# Shaping an antibody Fv against a Bacillota CSD domain-containing protein

The target, a CSD domain-containing protein from Bacillota: MKREGIVKWFKEEKGYGRIMLDGEDGNHVFVHFSSILLDKDRFGDGFRFLKQGQKVSFDLVENPNSTDQKQVAENVIIISD

The starting antibody Fv: VH: QVQLQESGPGLVKPSETLSLTCTVSGFSVGDYVNHWVRQAPGKGLEWLGVIDDEGDTTYNTPFTSRLTISVDTSKNQFSLKLSSVTAADTAVYYCARSRLNVLLHWGQGTLVTVSS VL: EIVLTQSPDFQSVTPKEKVTITCRASQSVRQALHWYQQKPDQSPKLLIKHAEFLNSGIPSRFSGSGSGTDFTLTINSLEAEDAATYYCQQGIEYPLTFGQGTKLEIK

Predicted starting complex, target first:
């Protein structure tokens, strides 16, 4: 299910972070660097990362049986900085 | 310039603890993700474990009961202790720094021989 | 854990020839697949990161491709200095794992 959000934070050394679903600070979605789609204009060295405040689109994947991350972003694309 | 250098005894007796130190320069050891990897003579590379920039460790499954990785930020070092060693632990031990689990920077390696 | 299987284990090659080494993962690693070169008595050296990105200072005759489970390292015109063992490594999850290695020798 395609959704949008605003990056809350991202830890570049470990490669994961949180996206505010629909831009709302009360609902966060987990994102791993491997789920960020490659954009060679942004990631010319192959290291994919997000920055706080970026607007993104993604597929929302729900994992209700997970003990850790119940909502995960996949196929993440940066829409705007 | 980012550099990593392994140091420690080259000979360890069976059943004792193998203890190695990686001294780093060009970066603060506690701000990055650092790994230990080893290679038995004539064999492939084996990942041992990691200590991350928050001090959390993860160990490869065969080593969870014997391996400790720690950091000393005051000396800009991180260390490996492997208890109860046998001849199977004879290997070249490498320290490395990663970004997103890409092992970008490697030390030169140090051979540790486990022998009576 | 994710098992990486390289092919071939060993290859004897003539200079200037094109060499292809493959790495197959037991499950998807997306693009988190990296290649290292190791010469005798040296530490591994990163060649290719994230499947296809040439590391700084690595000759352009090296290239990488693939995504998911099937990956290839290519040396387009083999040089004598390329005699080494090559390893793939997945970085998508712990434990990090390596392929068993591919040894290249010059005929």
């Amino acid at each position: 299910m395609k959704r949008e959000g605003i990056v809350k934070w991202f830890k570049e050394e470990k490669g994961y972070g949180r996206i505010m679903l629909d831009g709302e600070d009360g609902n966060h979605v987990f994102v791993h660097f491997s789920s960020i789609l490659l954009d060679k204009d942004r990631f010319g060295d192959g290291f994919r990362f997000l920055k706080q405040g970026q607007k993104v689109s993604f597929d929302l994947v729900e994992n209700p049986n997970s003990t850790d991350q119940k909502q995960v972003a996949e196929n993440v694309i940066i829409i705007s900085d | 310039q980012v550099q990593l250098q392994e140091s420690g005894p080259g000979l360890v007796k069976p059943s004792e603890t193998l203890s190695l130190t990686c001294t780093v320069s060009g970066f603060s050891v506690g701000d990055y993700v650092n790994h230990w990897v080893r290679q038995a003579p004539g064999k492939g590379l084996e990942w041992l474990g990691v200590i991350d920039d928050e001090g959390d460790t993860t160990y490869n499954t065969p080593f969870t009961s014997r391996l400790t990785i720690s950091v000393d930020t005051s000396k800009n070092q991180f260390s490996l202790k492997l208890s109860s060693v046998t001849a199977a632990d004879t290997a070249v031990y490498y320290c490395a720094r990663s970004r997103l689990n890409v092992l970008l920077h490697w030390g030169q390696g140090t051979l540790v021989t486990v022998s009576s | 854990e994710i098992v990486l299987t390289q092919s071939p284990d060993f290859q004897s090659v003539t200079p200037k020839e094109k060499v292809t080494i493959t790495c197959r993962a037991s499950q998807s690693v997306r693009q988190a697949l990296h290649w290292y070169q190791q010469k005798p008595d040296q530490s591994p050296k990163l060649l290719i990161k994230h499947a296809e990105f040439l590391n700084s200072g690595i000759p352009s005759r090296f290239s990488g491709s693939g995504s998911g489970t099937d990956f290839t390292l290519t040396i387009n015109s083999l040089e004598a200095e390329d005699a080494a063992t090559y390893y793939c490594q997945q970085g998508i999850e712990y434990p990090l794992t390596f392929g068993q290695g591919t040894k290249l020798e010059i005929k």

The site includes a charged stretch of the target from Lys11 to Lys14, a short helix bearing Phe33, Ser34 and Ser35, and a long loop that includes Leu38, Lys40 and Gly44 to Phe49. Binder residues carry the prefix VH or VL, and unprefixed residues belong to the target. Numbering is sequential along each chain.

All structures and effects on binding described here are computed, and none is measured. Each round applies one or more swaps to the template, the best design up to that point.

## The VH loops and the charged stretch

Round 1 swaps VH Glu54 to Tyr in CDR-H2, and predicted binding is essentially unchanged. The glutamate forms salt bridges with Lys11 and Lys14, whereas the tyrosine only rests against Lys11. This packing, with a new contact between VH Leu100 and Gly15, may offset the lost charge pairs. The template keeps the glutamate.

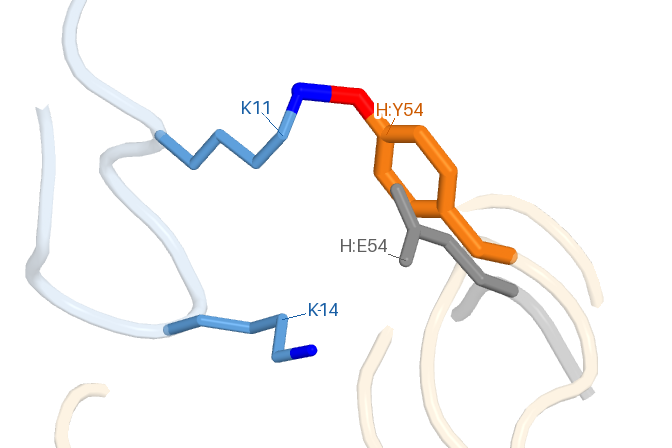
VH Glu54 to Tyr beside Lys11 and Lys14, with the old side chain gray, the new one orange and target residues blue. These views use one predicted model apiece and draw its polar contacts as dashes; a bond that most other predictions lack is treated as absent in the text.

Round 2 combines VH Val33 to Tyr in CDR-H1 with VH Leu100 to Arg in CDR-H3, and the variant ranks far lower. In the template, the valine lies against Glu13 and the leucine against Phe33 and Phe47. The variant cannot be placed reliably on the target. Burying a charge beside two phenylalanines is a plausible cost, but this round cannot separate the swaps, and neither is kept.

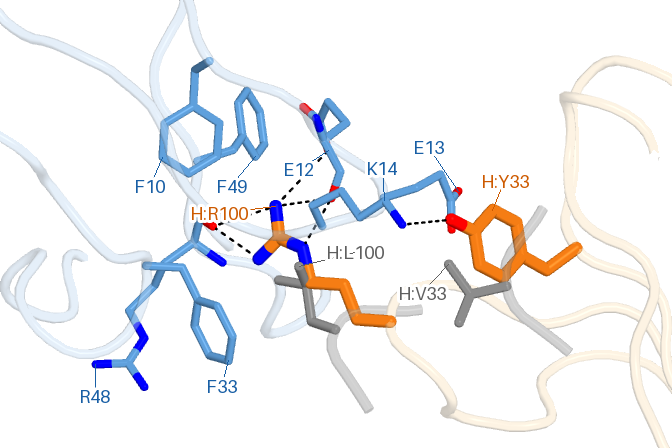
VH Val33 to Tyr and VH Leu100 to Arg, with Glu13, Phe33 and neighboring target residues.

## The CDR3 loops and the helix

In round 3, VH Arg99 to Ile together with VL Gly91 to Phe gives a much poorer predicted binder. The CDR-H3 arginine pairs with Glu12 and leans on Phe47, while the CDR-L3 glycine only grazes Phe33. No dependable binding arrangement emerges for the variant, which is dropped. Loss of the arginine, crowding by the new ring, or both could be responsible.

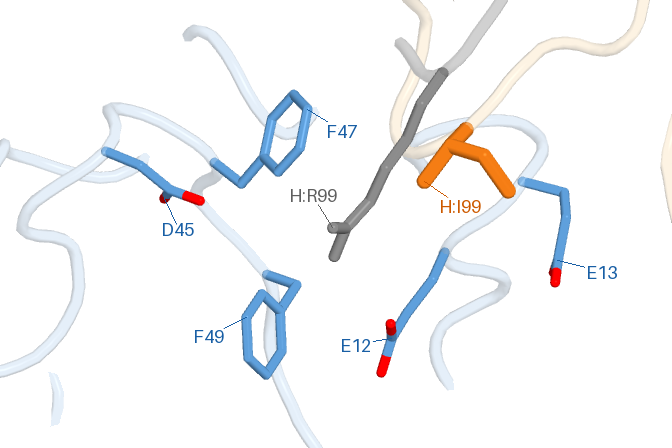
VH Arg99 to Ile among Glu12, Glu13, Asp45, Phe47 and Phe49.

Round 4 changes VL Ile92 to Thr in CDR-L3, and predicted binding is weaker. The isoleucine sits against Ser34, but the smaller, more polar threonine makes no lasting contact. The hydrogen bond from VL Arg30 to Ser35 also disappears, suggesting that a larger nonpolar residue here helps seat the neighboring loop on the helix. The template stands.

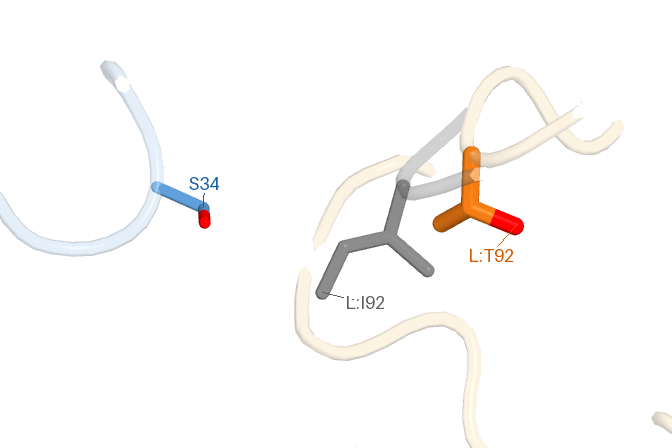
VL Ile92 to Thr next to Ser34.

Round 5 pairs VL Arg30 to Lys with VL Ile92 to Leu, and the result outperforms the template in silico. The CDR-L1 arginine hydrogen-bonds to Ser35 and the Ser34 backbone and forms a salt bridge with Glu74. The lysine bonds to both serines and retains the packing on Ser34, though it lacks the salt bridge in this model. The leucine only brushes His32 and Ser34. These contacts do not readily explain the gain, and neither swap can be credited alone. Both enter the template.

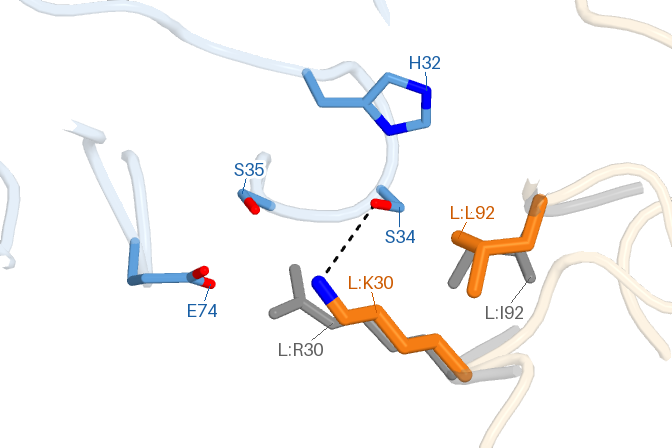
VL Arg30 to Lys and VL Ile92 to Leu near His32, Ser34, Ser35 and Glu74.

## CDR-H1 at Glu13 and CDR-L2 at the long loop

VH Tyr32 to Leu, in round 6, leaves the ranking about level. The tyrosine rests on Glu13, while the leucine has no consistent partner. Elsewhere, VH Arg97 gains a salt bridge with Glu13 and VH Leu100 reaches Arg48, which may compensate. The tyrosine stays.

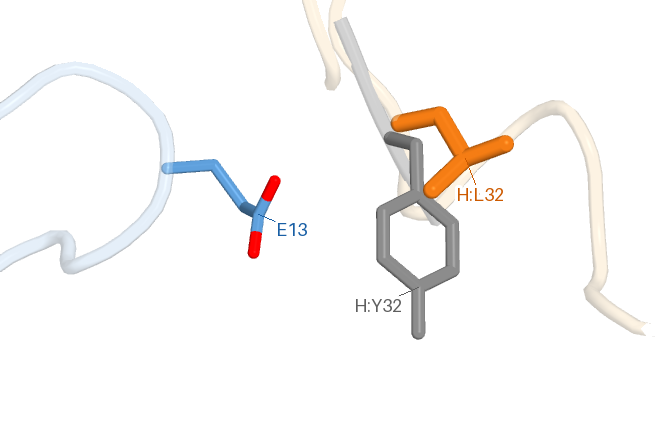
VH Tyr32 to Leu beside Glu13.

Round 7 swaps VL Phe53 to Ala, which is computed to be strongly unfavorable. The CDR-L2 ring spans Leu38, Lys40, Gly44, Asp45 and Gly46, whereas alanine scarcely reaches Asp45. The salt bridge from VL Glu52 to Lys40 is also lost, and a new one from VH Arg99 to Asp45 does not make up the difference. Glycines leave the backbone exposed, probably offering a surface well suited to a flat ring. The phenylalanine is retained.

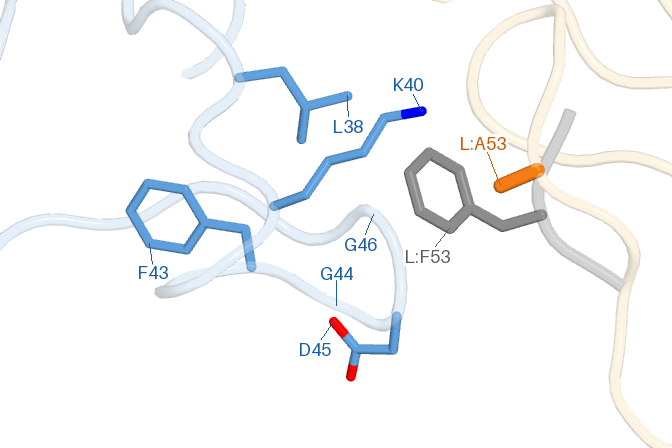
VL Phe53 to Ala against Leu38, Lys40 and Phe43 to Gly46.

Round 8 tests VH Val33 to Tyr alone, and the design ranks lower. The valine's packing on Glu13 gives way to a hydrogen bond with that residue's backbone. VH Asp53 now lies close to the like-charged Glu13, and VH Asp52 loses its packing on Lys14, although VH Arg99 gains a salt bridge with Asp45. The bulkier residue appears to disturb the fit of CDR-H2 and is not adopted. It may also account for part of the loss in round 2.

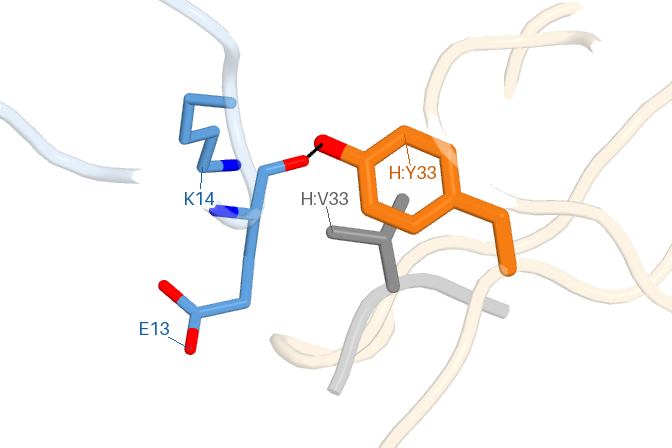
VH Val33 to Tyr with Glu13 and Lys14.

With VL His50 to Tyr in round 9, predicted binding stays about the same. Both rings lie against Gly46 and Phe47. The tyrosine gives up the histidine's hydrogen bond to the Gly46 backbone and adds contact with Phe33, apparently an even trade. The template keeps the histidine.

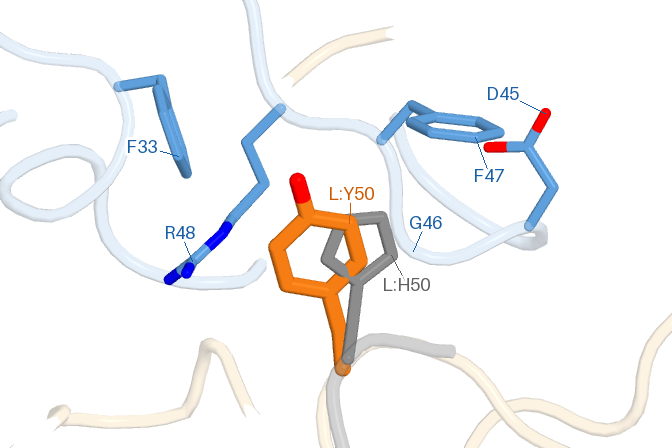
VL His50 to Tyr near Phe33 and Asp45 to Arg48.

Round 10 changes VL Phe53 to Pro, and predicted binding is far weaker. Of the ring's partners, proline retains only Gly46, and the bridge from VH Arg99 to Asp45 again appears without rescuing the design. Proline may also strain the backbone, but the similar result with alanine points to lost coverage of the loop as the shared cause. The swap is discarded.

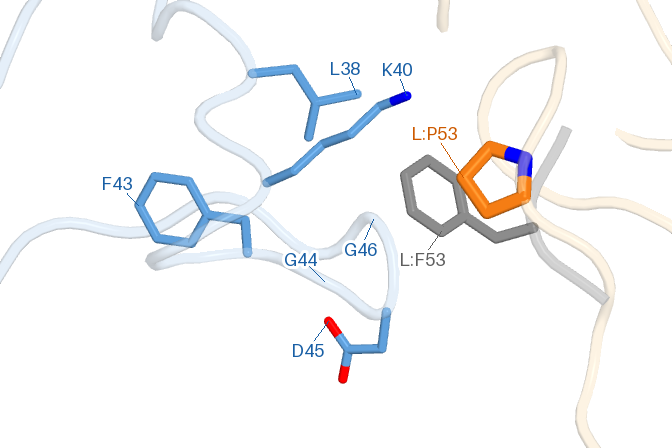
VL Phe53 to Pro against Leu38, Lys40 and Phe43 to Gly46.

## Around Phe47 and Phe33

In round 11, VH Arg99 to Val underperforms in silico by a wide margin. In the current template the arginine lies against Phe47, and with valine the complex has no well-defined arrangement. A short, branched side chain probably cannot match the arginine's reach, and it removes a positive charge near Glu12, Glu13 and Asp45. The arginine stays, and its removal alone could have been enough to explain round 3.

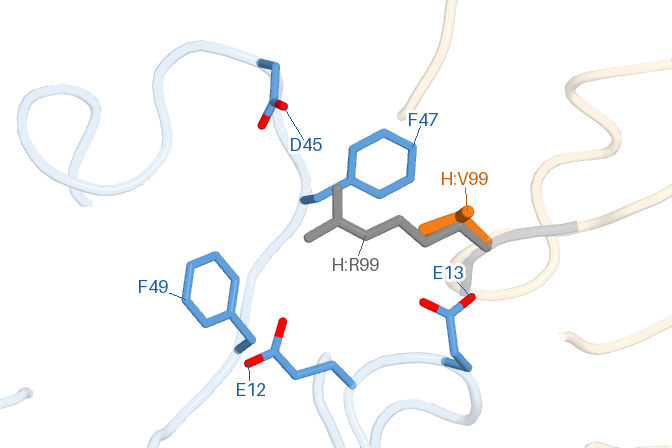
VH Arg99 to Val, overlaid on the template's pose, near Glu12, Glu13, Asp45 and Phe47.

Round 12 joins VH Arg99 to His with VH Val102 to Trp, and the pair ranks far lower. Both original residues contact Phe47, and the variant's position on the target is uncertain. Histidine is shorter than arginine and mostly neutral, while tryptophan may overfill the space. Because replacing the arginine can be costly by itself, the tryptophan's effect remains unknown. Neither swap is carried forward.

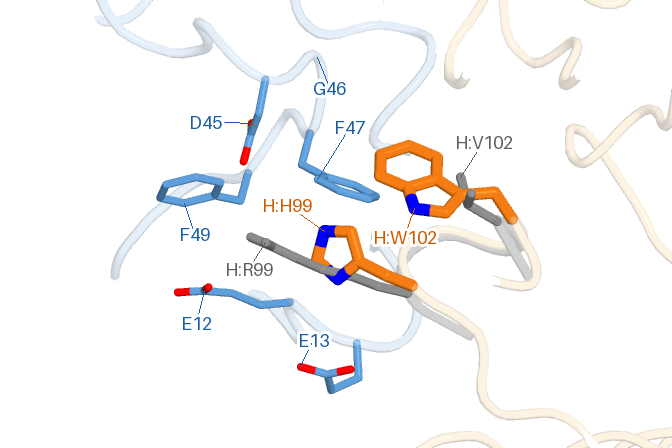
VH Arg99 to His and VH Val102 to Trp, overlaid on the template's pose, near Glu12, Asp45 and Phe47.

Round 13 swaps VL Ala32 to Val in CDR-L1 and yields a better predicted binder. The alanine makes no persistent contact, whereas the valine reaches Phe33. Its two additional methyl groups likely fill a small gap beside the ring, adding nonpolar contact without displacing other interactions. The valine joins the template.

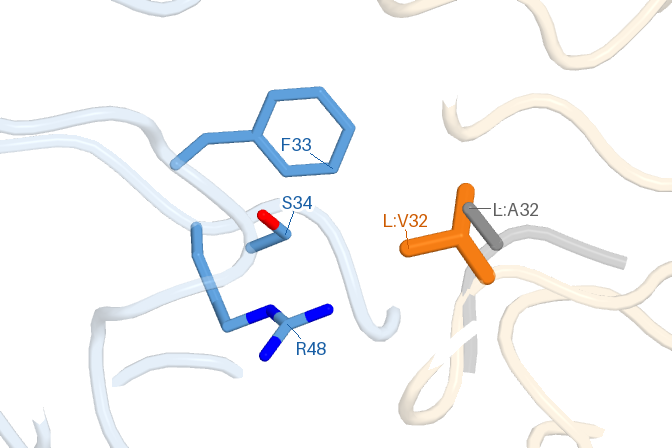
VL Ala32 to Val with Phe33, Ser34 and Arg48.

## Charged side chains in CDR-H2 and the VL framework

VH Glu54 to Trp, in round 14, is computed to be unfavorable. The glutamate's salt bridges with Lys11 and Lys14, and its packing on Lys14, are exchanged for contact with Lys11 alone. Tyrosine loses the same bridges in round 1 at no evident cost, so charge is unlikely to be the whole explanation. The larger indole may fit less well, although the template also differs. The glutamate remains.

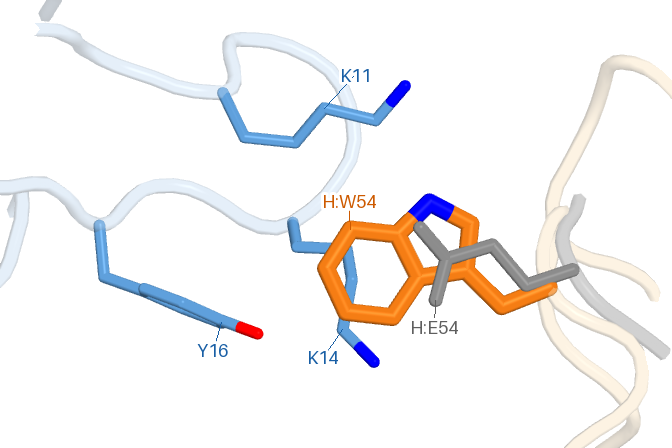
VH Glu54 to Trp near Lys11, Lys14 and Tyr16.

Round 15 changes the framework residue VL Lys49 to Val, and predicted binding weakens. The lysine extends along Asp45 and Phe47, while valine touches only Phe47. The adjacent VL His50 also trades its packing on Gly46 and Phe47 for Phe33. The long side chain, perhaps helped by its charge near Asp45, seems to hold this region against the target loop, and it is kept.

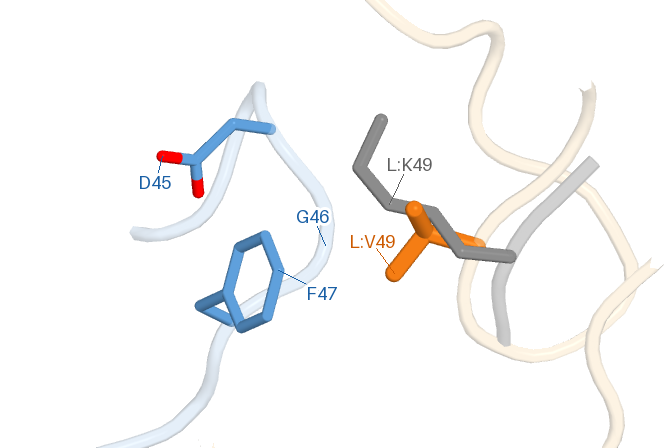
VL Lys49 to Val beside Asp45, Gly46 and Phe47.

## CDR-H3 between the phenylalanines and the charged stretch

Round 16 swaps VH Leu100 to Met, and the design ranks higher. Methionine preserves the leucine's contacts with Phe33 and Phe47, adds Glu12 and Gly15, and forms a backbone-to-backbone hydrogen bond with Glu13. Salt bridges appear from VH Asp53 to Lys14 and from VH Arg99 to Glu12, while VH Glu54 loses its packing on Lys14. The flexible, unbranched side chain plausibly lets the loop settle closer while remaining nonpolar against the rings. The swap is adopted.

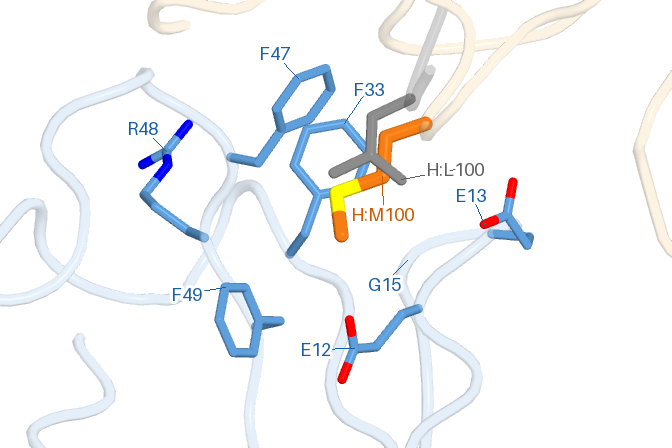
VH Leu100 to Met among Glu12, Glu13, Gly15, Phe33 and Phe47.

## The interface as a whole

The best design carries VL Arg30 to Lys, VL Ala32 to Val, VL Ile92 to Leu and VH Leu100 to Met. It ranks far higher than the starting Fv, and its interface is predicted with confidence.

Its sequence: VH: QVQLQESGPGLVKPSETLSLTCTVSGFSVGDYVNHWVRQAPGKGLEWLGVIDDEGDTTYNTPFTSRLTISVDTSKNQFSLKLSSVTAADTAVYYCARSRMNVLLHWGQGTLVTVSS VL: EIVLTQSPDFQSVTPKEKVTITCRASQSVKQVLHWYQQKPDQSPKLLIKHAEFLNSGIPSRFSGSGSGTDFTLTINSLEAEDAATYYCQQGLEYPLTFGQGTKLEIK

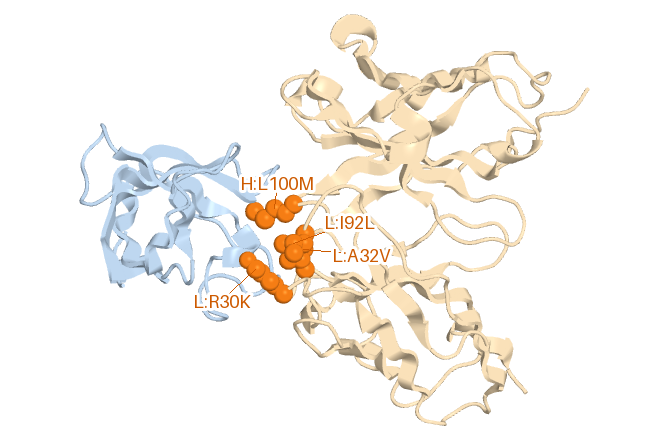
The final complex, with the target pale blue, the binder pale orange and side chains that differ from the start as orange spheres.

The predictions favor a closely fitted nonpolar center around Phe33 and Phe47, with a flexible methionine at VH 100 and a compact valine at VL 32, alongside VH Val102 and VH Leu104. They also favor long, positive side chains at VH 99 and VL 49, and a broad aromatic ring at VL 53 over the glycines of the long loop.

At the edges, the preferred model sets the acidic VH Asp52, VH Asp53 and VH Glu54 against Lys14, with the glutamate also reaching Lys11. VL Lys30, favored together with VL Leu92, bonds to the helix serines and, in the final model, pairs with Glu74. There is some latitude for leucine at VH 32 and for tyrosine at VH 54 or VL 50.

The predictions weigh most heavily against shortening VH Arg99 or removing the ring of VL Phe53. They also disfavor valine at VL 49, a small polar residue at VL 92, and the added bulk of tyrosine at VH 33 or tryptophan at VH 54.